Researcher: The target is an acyl-CoA thioesterase from Sphingomonas, possibly one domain of it: MTNETITGDKMASDAGLRLAHYPYHYTTALRQSDSRGNGHVANGKLAALADDAREDVHTKIMGDRMAGHALHIVESNFRFLHEVTYPGSLIIGVGIEEIGNSSLREVLGFFRDDRCYVFSRLVIVKTAGGRSAPLTSEERARAEAFLVRR
The starting binder is a 91-residue minibinder: MSRREALRELRDRLVDEFLDRMGSGNIEAYAITVSRRAFSLTVFVDASLADRAERLLYEIFGDVASSITVRKFIDADDGRPLASLTATIDV

Predicted structure:
């Protein structure tokens, strides 16, 4: 048996489980079509909602998109802590943990009634012409507005 | 349909089957990881359920997974014995 301190591996960090951790909040109402016949919302739909929430943030960071520039997910981890059900709404918190040279480490939390149902970390890379490209000074400055709170 | 898309759909079906058969009350949490080289499911359960979870993972994922691993550990927060079990599908 291996003894490990893996609170972060099993659960999101304590800060990430609080909506106030996130500088950006995206509210969405679930539809019946989002759920399976038993009312539970599928994991793939939750991932799609994450994409919607991140789009607003990405638009603000990138500004006018230049030809050939894009932000791509190169890694994602979704932790499902409680089942999400229809009906109702969710608030998706979005933030950045780290701004790299050409990358962003993004975090999301899915909230209902002050409980975190899903926590996600993503690694995002900026590309230009199919290769990684550094964030400009302006992009970095705009991304700093989305750094997570303690 | 591309091979990557087909594997993603298969993974989603197999994850749903595992969650249904294991029962949501027996799962502390689970995670789905996607990288350029692999998909994985990690499931956290009480250590007393580790053997059951492992058998079910082999039954459901055994034909497609490149690895199934089990780690047992003590939760640093409350001292509970837990297990994490990971099934990985190479892309």
């Amino acid at each position: 048996m291996t003894n490990e301190t893996i609170t972060g591996d099993k659960m999101a960090s304590d800060a990430g489980l609080r909506l106030a951790h996130y500088p950006y909040h995206y509210t969405t109402a679930l539809r019946q079509s989002d759920s399976r016949g038993n009312g539970h919302v599928a994991n793939g739909k939750l991932a799609a909602l994450a994409d919607d929430a991140r789009e607003d943030v990405h638009t603000k960071i990138m500004g006018d998109r230049m030809a050939g520039h894009a932000l791509h997910i190169v890694e994602s981890n979704f932790r499902f802590l409680h089942e999400v059900t229809y009906p109702g709404s969710l608030i998706i918190g979005v933030g950045i943990e780290e701004i790299g040279n050409s990358s962003l480490r993004e975090v999301l939390g899915f909230f209902r009634d002050d409980r975190c149902y899903v926590f996600s970390r993503l690694v995002i890379v900026k590309t230009a012409g199919g290769r990684s490209a550094p964030l400009t000074s302006e992009e970095r400055a705009r991304a700093e507005a989305f750094l997570v709170r303690r | 349909m591309s091979r990557r898309e087909a594997l993603r759909e298969l993974r989603d079906r197999l994850v749903d089957e595992f969650l249904d058969r294991m029962g949501s009350g027996n799962i502390e949490a689970y995670a789905i990881t996607v990288s350029r080289r692999a998909f994985s499911l990690t499931v956290f359960v009480d250590a007393s359920l580790a053997d059951r979870a492992e058998r079910l993972l082999y039954e459901i994922f055994g034909d497609v997974a490149s690895s199934i691993t089990v780690r047992k550990f003590i939760d640093a927060d409350d001292g509970r014995p837990l297990a994490s079990l990971t099934a990985t599908i190479d892309v």
Where does the starting binder sit?

Modeller: Its first strand pairs with the target strand around Ser76, Phe78 and Phe80, through backbone hydrogen bonds from the binder's Val34, Ile32 and Tyr30. Beside that strand, Asp16 on the binder's first helix forms a salt bridge with target Arg36. At the other edge, binder Phe44, Phe73 and Asp75 meet target residues Ile6, Asp9 and Lys10. All structures and effects discussed here are computed: they are likely, but no experiment has verified them.

Researcher: The starting binder is the reference. What does D16W do on the first helix?

Modeller: The D16W mutant is expected to be a weaker binder, so the reference stays. Asp16 has a salt bridge with target Arg36; Trp16 still lies against that arginine but has no charge to pair with it. Losing the opposite charge probably costs more than the larger surface returns.

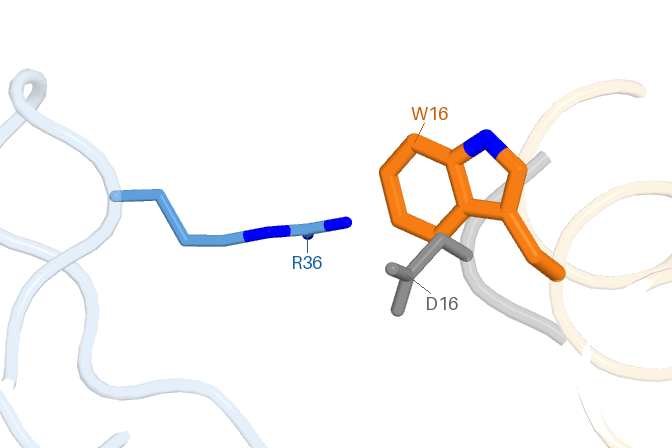
Close-up of D16W, with the old side chain in gray, the new one in orange and target Arg36 in blue. Throughout, dashed lines are the polar contacts of just the one model drawn; only those that persist from model to model count as bonds in the text.

Researcher: And F44R, on the binder's second strand?

Modeller: This replacement is predicted to diminish binding and is dropped. Phe44 rests on target Asp9 and Lys10. Arg44 moves to target Ile6 and comes close to Arg79, another positive charge, which likely repels it. The pose also shifts, and the binder's Asp75 loses its salt bridge with target Lys10.

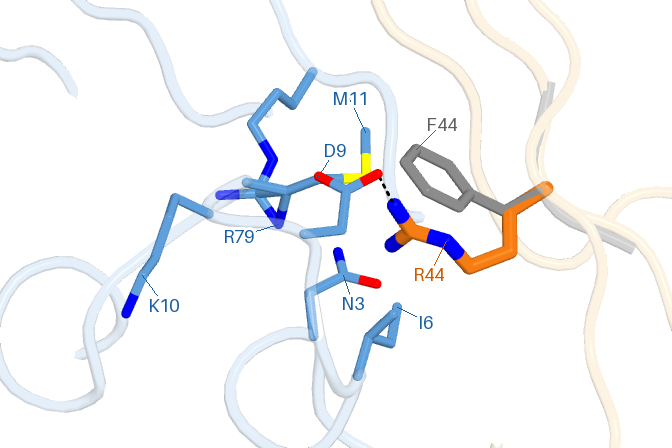
Close-up of F44R, with target residues including Ile6, Asp9, Lys10 and Arg79.

Researcher: Asp75 itself is on the third strand. What about D75Y?

Modeller: D75Y is predicted to be neutral, and it is not carried forward. The salt bridge with target Lys10 disappears, and Tyr75 only grazes Asn3, Thr5 and Ile6. In the shifted pose Phe73 leaves target Ile6, while the binder's Asp20 gains a salt bridge with Arg36. Those losses and that gain may roughly cancel.

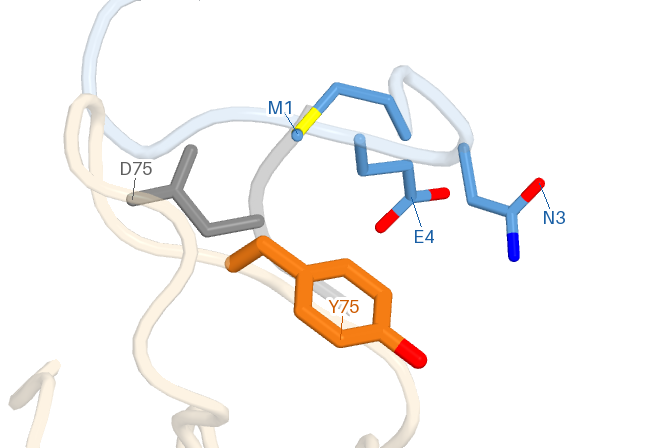
Close-up of D75Y, the old binder laid onto the new pose, with target Met1, Asn3 and Glu4.

Researcher: Next is A29M, on the first strand.

Modeller: The A29M mutant is expected to be a stronger binder and becomes the reference. Ala29 reaches only target Leu81, whereas Met29 covers Lys10, Arg79 and Leu81. The longer, nonpolar side chain plausibly buries more surface. Elsewhere on the binder, Asp16 gains a hydrogen bond to target Asn43, Asp20 a salt bridge with Arg36, and Ser24 a hydrogen bond to Glu83.

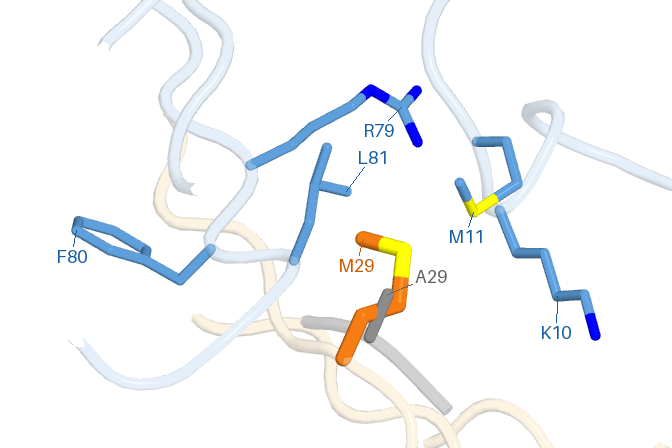
Close-up of A29M, with target residues including Lys10, Arg79 and Leu81.

Researcher: With Met29 in place, what does I74L do on the third strand?

Modeller: Little: it is predicted to be neutral, and Ile74 stays in the reference. Ile74 merely grazes target Glu4 and Ile6, and Leu74 holds no lasting contact. The two side chains are similar in size and equally greasy, which may be why the result hardly moves, although the binder does settle in a different pose.

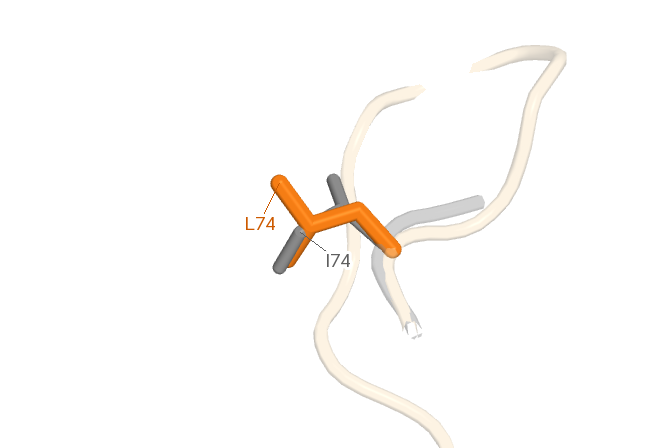
Close-up of I74L, the old binder laid onto the new pose, with no target residue close enough to be drawn.

Researcher: N26K falls in the loop before the first strand. How does it fare?

Modeller: N26K is predicted to boost binding, and Lys26 joins the reference. Neither Asn26 nor Lys26 touches the target, so direct contact doesn't explain the gain. What changes is the pose: the binder's Val15 now meets target Asn43, and Asp16 reaches Ala42 and hydrogen-bonds to the backbone of Asn43. Leu82 gives up its contact with Lys10.

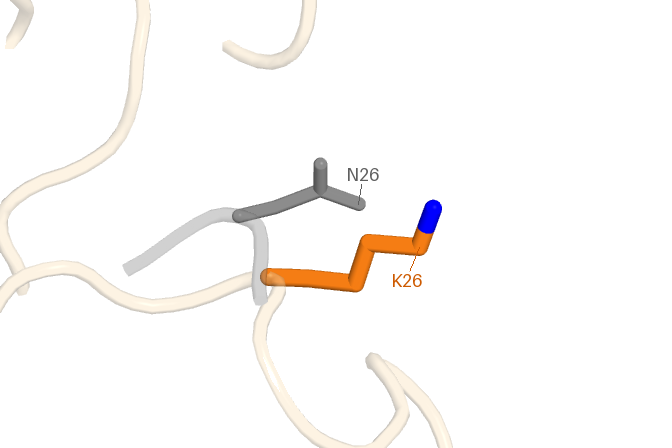
Close-up of N26K, with no target residue close enough to be drawn.

Researcher: Now two replacements together, M29A and F44W.

Modeller: The pair is expected to hurt, so both are dropped. In the reference, Met29 covers target Ile6, Thr7, Arg79 and Leu81; Ala29 keeps only Leu81. Phe44 sits on Ile6, but Trp44 turns to Arg79. On the helix, Val15 loses Asn43, and Asp16 no longer lies against Arg36 or Ala42. This mutant alone can't say which replacement does the damage.

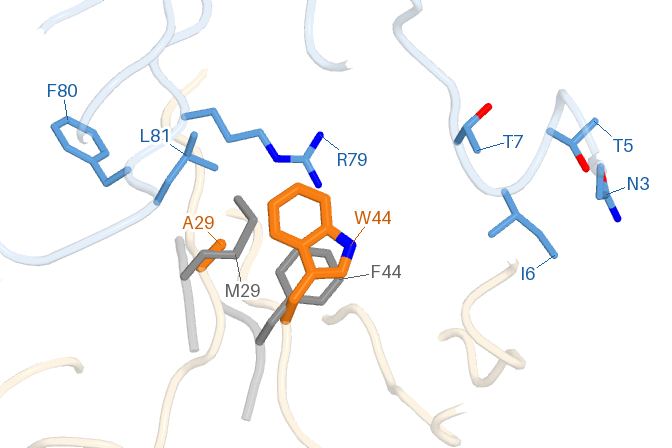
Close-up of M29A and F44W, with target residues including Ile6, Thr7, Arg79 and Leu81.

Researcher: Another pair: S24K in the loop after the first helix, and F73M on the third strand.

Modeller: Together they are predicted to be strongly deleterious, and neither is kept. Locally the swap looks harmless: Lys24 trades Ser24's hydrogen bond with target Glu83 for a salt bridge, and Met73 stays on Ile6 as Phe73 does. However, the pose shifts, and Val15 and Asp16 lose their contacts with Asn43 and Ala42. That loss may matter most, but the two replacements can't be separated.

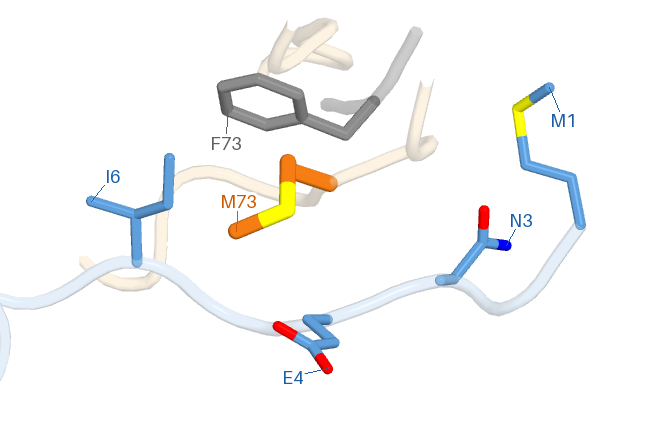
Close-up of F73M, with target Met1, Asn3, Glu4 and Ile6.

Researcher: What if position 44 takes a negative charge, as F44E?

Modeller: The F44E mutant is expected to be a weaker binder, and Phe44 stays. Phe44 lies on target Ile6; Glu44 finds no lasting contact, and the pose changes. A charged side chain is probably a poor partner for a greasy isoleucine.

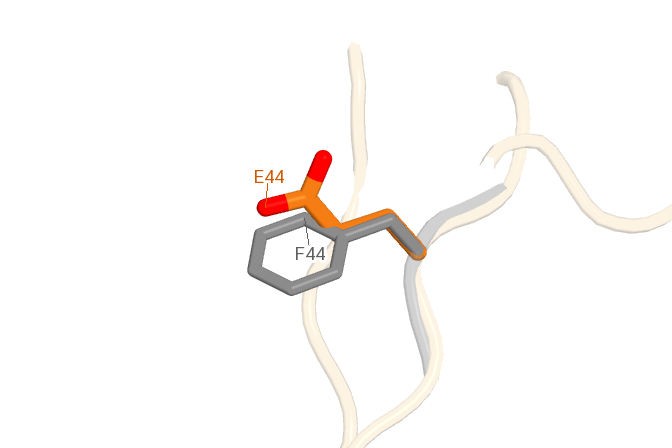
Close-up of F44E, the old binder laid onto the new pose, with no target residue close enough to be drawn.

Researcher: D20Y on the first helix, combined with I74V on the third strand?

Modeller: The combination is predicted to be neutral, so the reference is unchanged. Asp20 pairs with target Arg36 and hydrogen-bonds to Asn38, while Tyr20 only brushes Asn38. Val74 just grazes Glu4. In exchange, the binder's Asp75 packs against Thr5 and Asp77 hydrogen-bonds to Thr7, which may make up for the lost salt bridge.

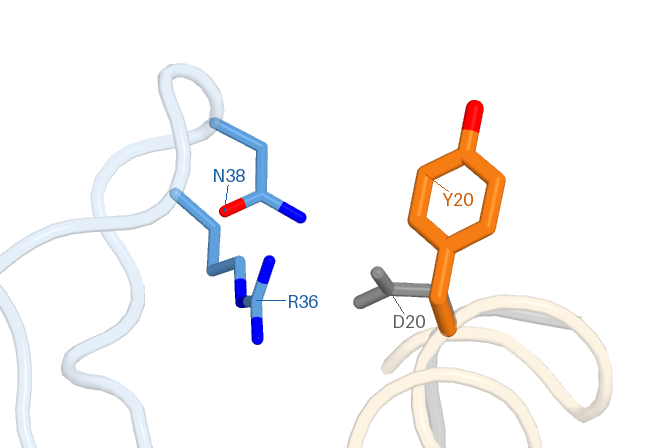
Close-up of D20Y, with target Arg36 and Asn38.

Researcher: M29A on its own, then?

Modeller: Alone, it is still expected to hurt, and Met29 remains. Met29's contacts with target Ile6, Thr7, Arg79 and Leu81 give way to a single one, from Ala29 to Met11. Asp16 also loses Ala42. The short alanine presumably can't cover the same surface. In the earlier pair, then, M29A could account for at least part of the harm, and F44W remains untested by itself.

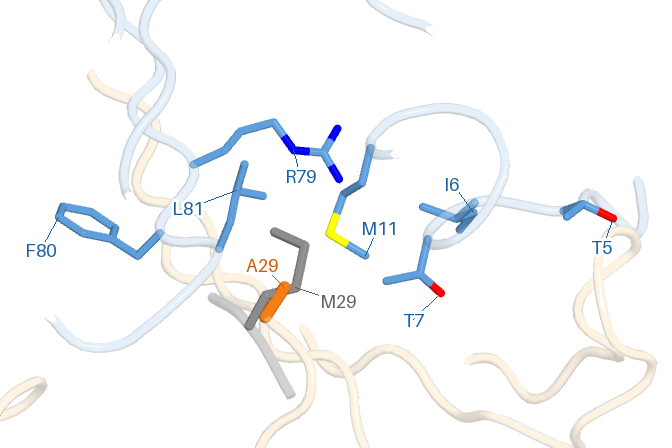
Close-up of M29A, with target residues including Ile6, Thr7, Met11, Arg79 and Leu81.

Researcher: Back to position 20, this time with D20T.

Modeller: D20T is predicted to be strongly deleterious and goes no further. Thr20 has none of Asp20's contacts with target Arg36 and Asn38. The pose shifts too, and Val15 and Asp16 lose their packing on Asn43, Arg36 and Ala42. Losing the negative charge can't be the whole reason, since D20Y loses it as well; the wider loss of helix contacts seems to set this mutant apart.

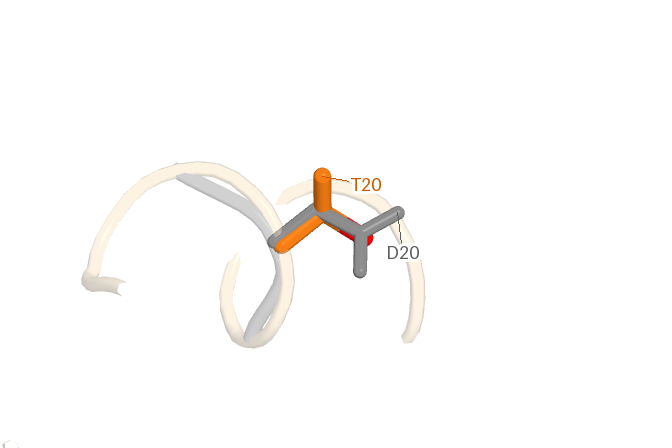
Close-up of D20T, the old binder laid onto the new pose, with no target residue close enough to be drawn.

Researcher: Tyr30 is on the central pairing strand. What does Y30V do?

Modeller: It is expected to diminish binding, and Tyr30 stays. Tyr30 packs on target Phe80, and its backbone hydrogen-bonds with the backbone of the same residue. Val30 has neither contact, and the binder takes up a different pose. Valine lacks the aromatic ring that lies against Phe80, a likely part of the cost.

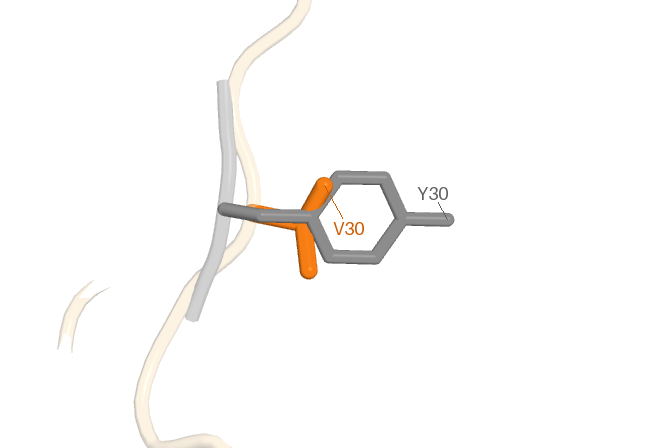
Close-up of Y30V, the old binder laid onto the new pose, with no target residue close enough to be drawn.

Researcher: I74L returns, now paired with V91L at the binder's last residue.

Modeller: This pair is predicted to be beneficial, and both replacements enter the reference. The contacts don't explain why: Leu74 barely grazes target Glu4, and neither Val91 nor Leu91 touches the target. I74L alone was neutral against an earlier reference, so V91L or the combination may matter, but V91L is never isolated.

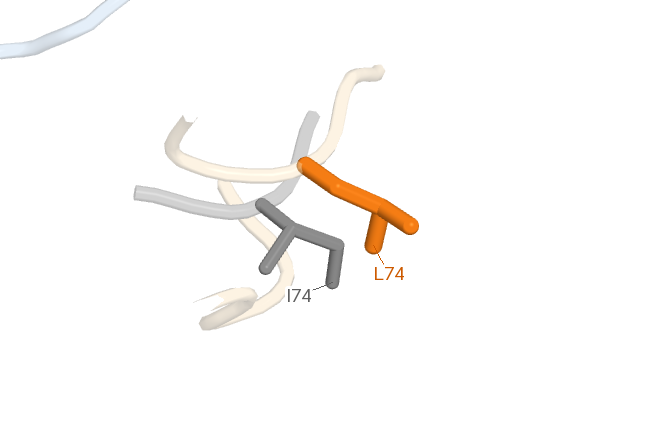
Close-up of I74L, with no target residue close enough to be drawn.

Researcher: L82F, on the fourth strand?

Modeller: The L82F mutant is expected to be a weaker binder, so Leu82 is retained. Leu82 packs on target Ile6, and Phe82 has no lasting contact. Both are greasy, so the bulkier, rigid ring may simply not fit there.

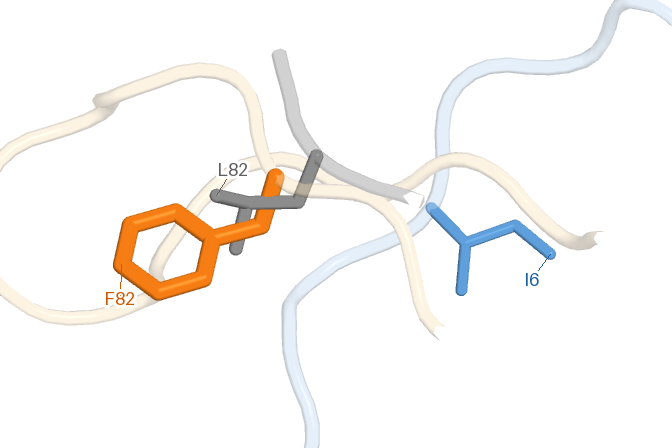
Close-up of L82F, with target Ile6.

Researcher: D16N together with F73Y?

Modeller: The two are predicted to diminish binding, and neither is adopted. Asn16 still lies on target Arg36 but loses the salt bridge, Ala42 and the hydrogen bond to Asn43's backbone. Tyr73 moves from Glu4 to Ile6. Asp12 and Val15 also lose Asn43, and Ser24 loses Glu83. Asparagine's missing charge is a plausible cause, as with D16W, but F73Y may contribute.

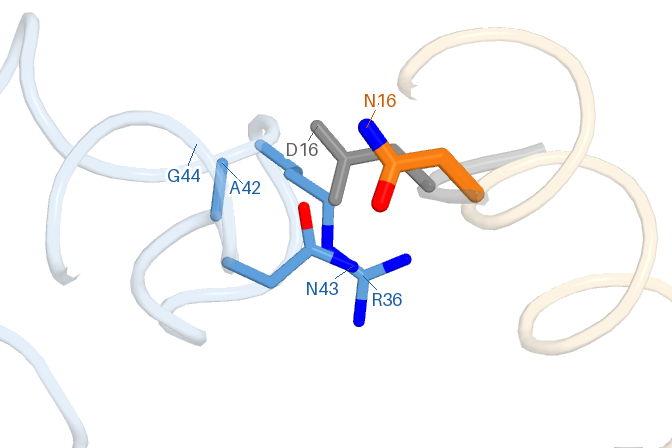
Close-up of D16N, with target Arg36, Ala42, Asn43 and Gly44.

Researcher: E28M, at the start of the first strand?

Modeller: E28M is expected to hurt badly, and Glu28 stays. Glu28 packs on target Ile6, while Met28 touches nothing steadily. As the pose shifts, the binder's Arg71 loses its salt bridge with Glu4, and Phe73 leaves Glu4 too. Why a greasy methionine fails beside an isoleucine is not clear from the contacts.

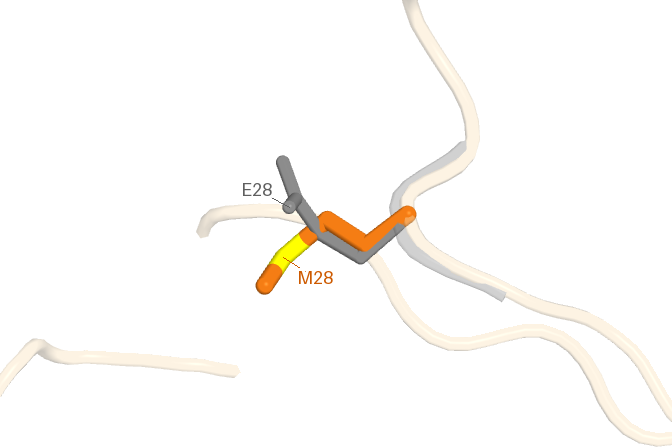
Close-up of E28M, the old binder laid onto the new pose, with no target residue close enough to be drawn.

Researcher: And G25I, in the loop between Ser24 and Lys26?

Modeller: It is predicted to be strongly deleterious, and Gly25 is kept. Gly25 only brushes target Glu83, and Ile25 has no steady contact. Nearby, Asp12 and Asp16 lose their hydrogen bonds to Asn43, and Ser24 loses its bond to Glu83. A bulky side chain probably disturbs a loop that suits glycine.

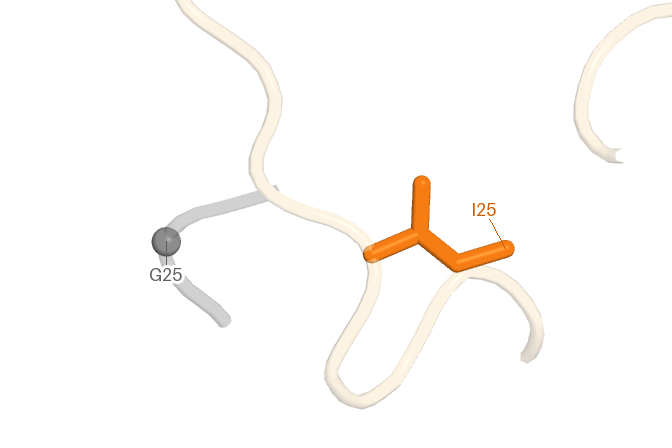
Close-up of G25I, the old binder laid onto the new pose, with no target residue close enough to be drawn.

Researcher: Which design is the best overall?

Modeller: The reference carrying A29M, N26K, I74L and V91L, predicted to be a far stronger binder than the starting design: MSRREALRELRDRLVDEFLDRMGSGKIEMYAITVSRRAFSLTVFVDASLADRAERLLYEIFGDVASSITVRKFLDADDGRPLASLTATIDL

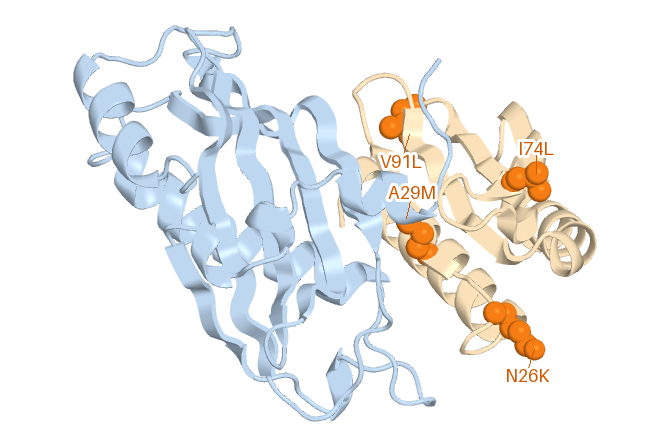
The whole final complex, with the target in pale blue, the binder in pale orange and the side chains that differ from the start as orange spheres.

Researcher: So what does this target want from a binder?

Modeller: The predictions favor a negatively charged helix face beside target Arg36 and Asn43. Aspartate suits position 16, where both uncharged replacements do worse, though one came with F73Y. Asp20 also pairs with Arg36; threonine there is costly, yet tyrosine is tolerated alongside I74V.

On the pairing strand, they favor a long, nonpolar methionine at 29 over alanine, and an aromatic tyrosine at 30 against Phe80. Around Ile6, phenylalanine at 44 and leucine at 82 do best. Charge at 44 is best avoided, and so is a bulkier ring at 82. Glu28 is worth keeping, even if the reason is unclear.

Gly25 should stay small. Lys26 helps without touching the target, a reminder that a loop residue can act through the pose. Positions 74 and 75 look forgiving. The roles of 24, 73 and 91 stay open, because their replacements were only tried in company.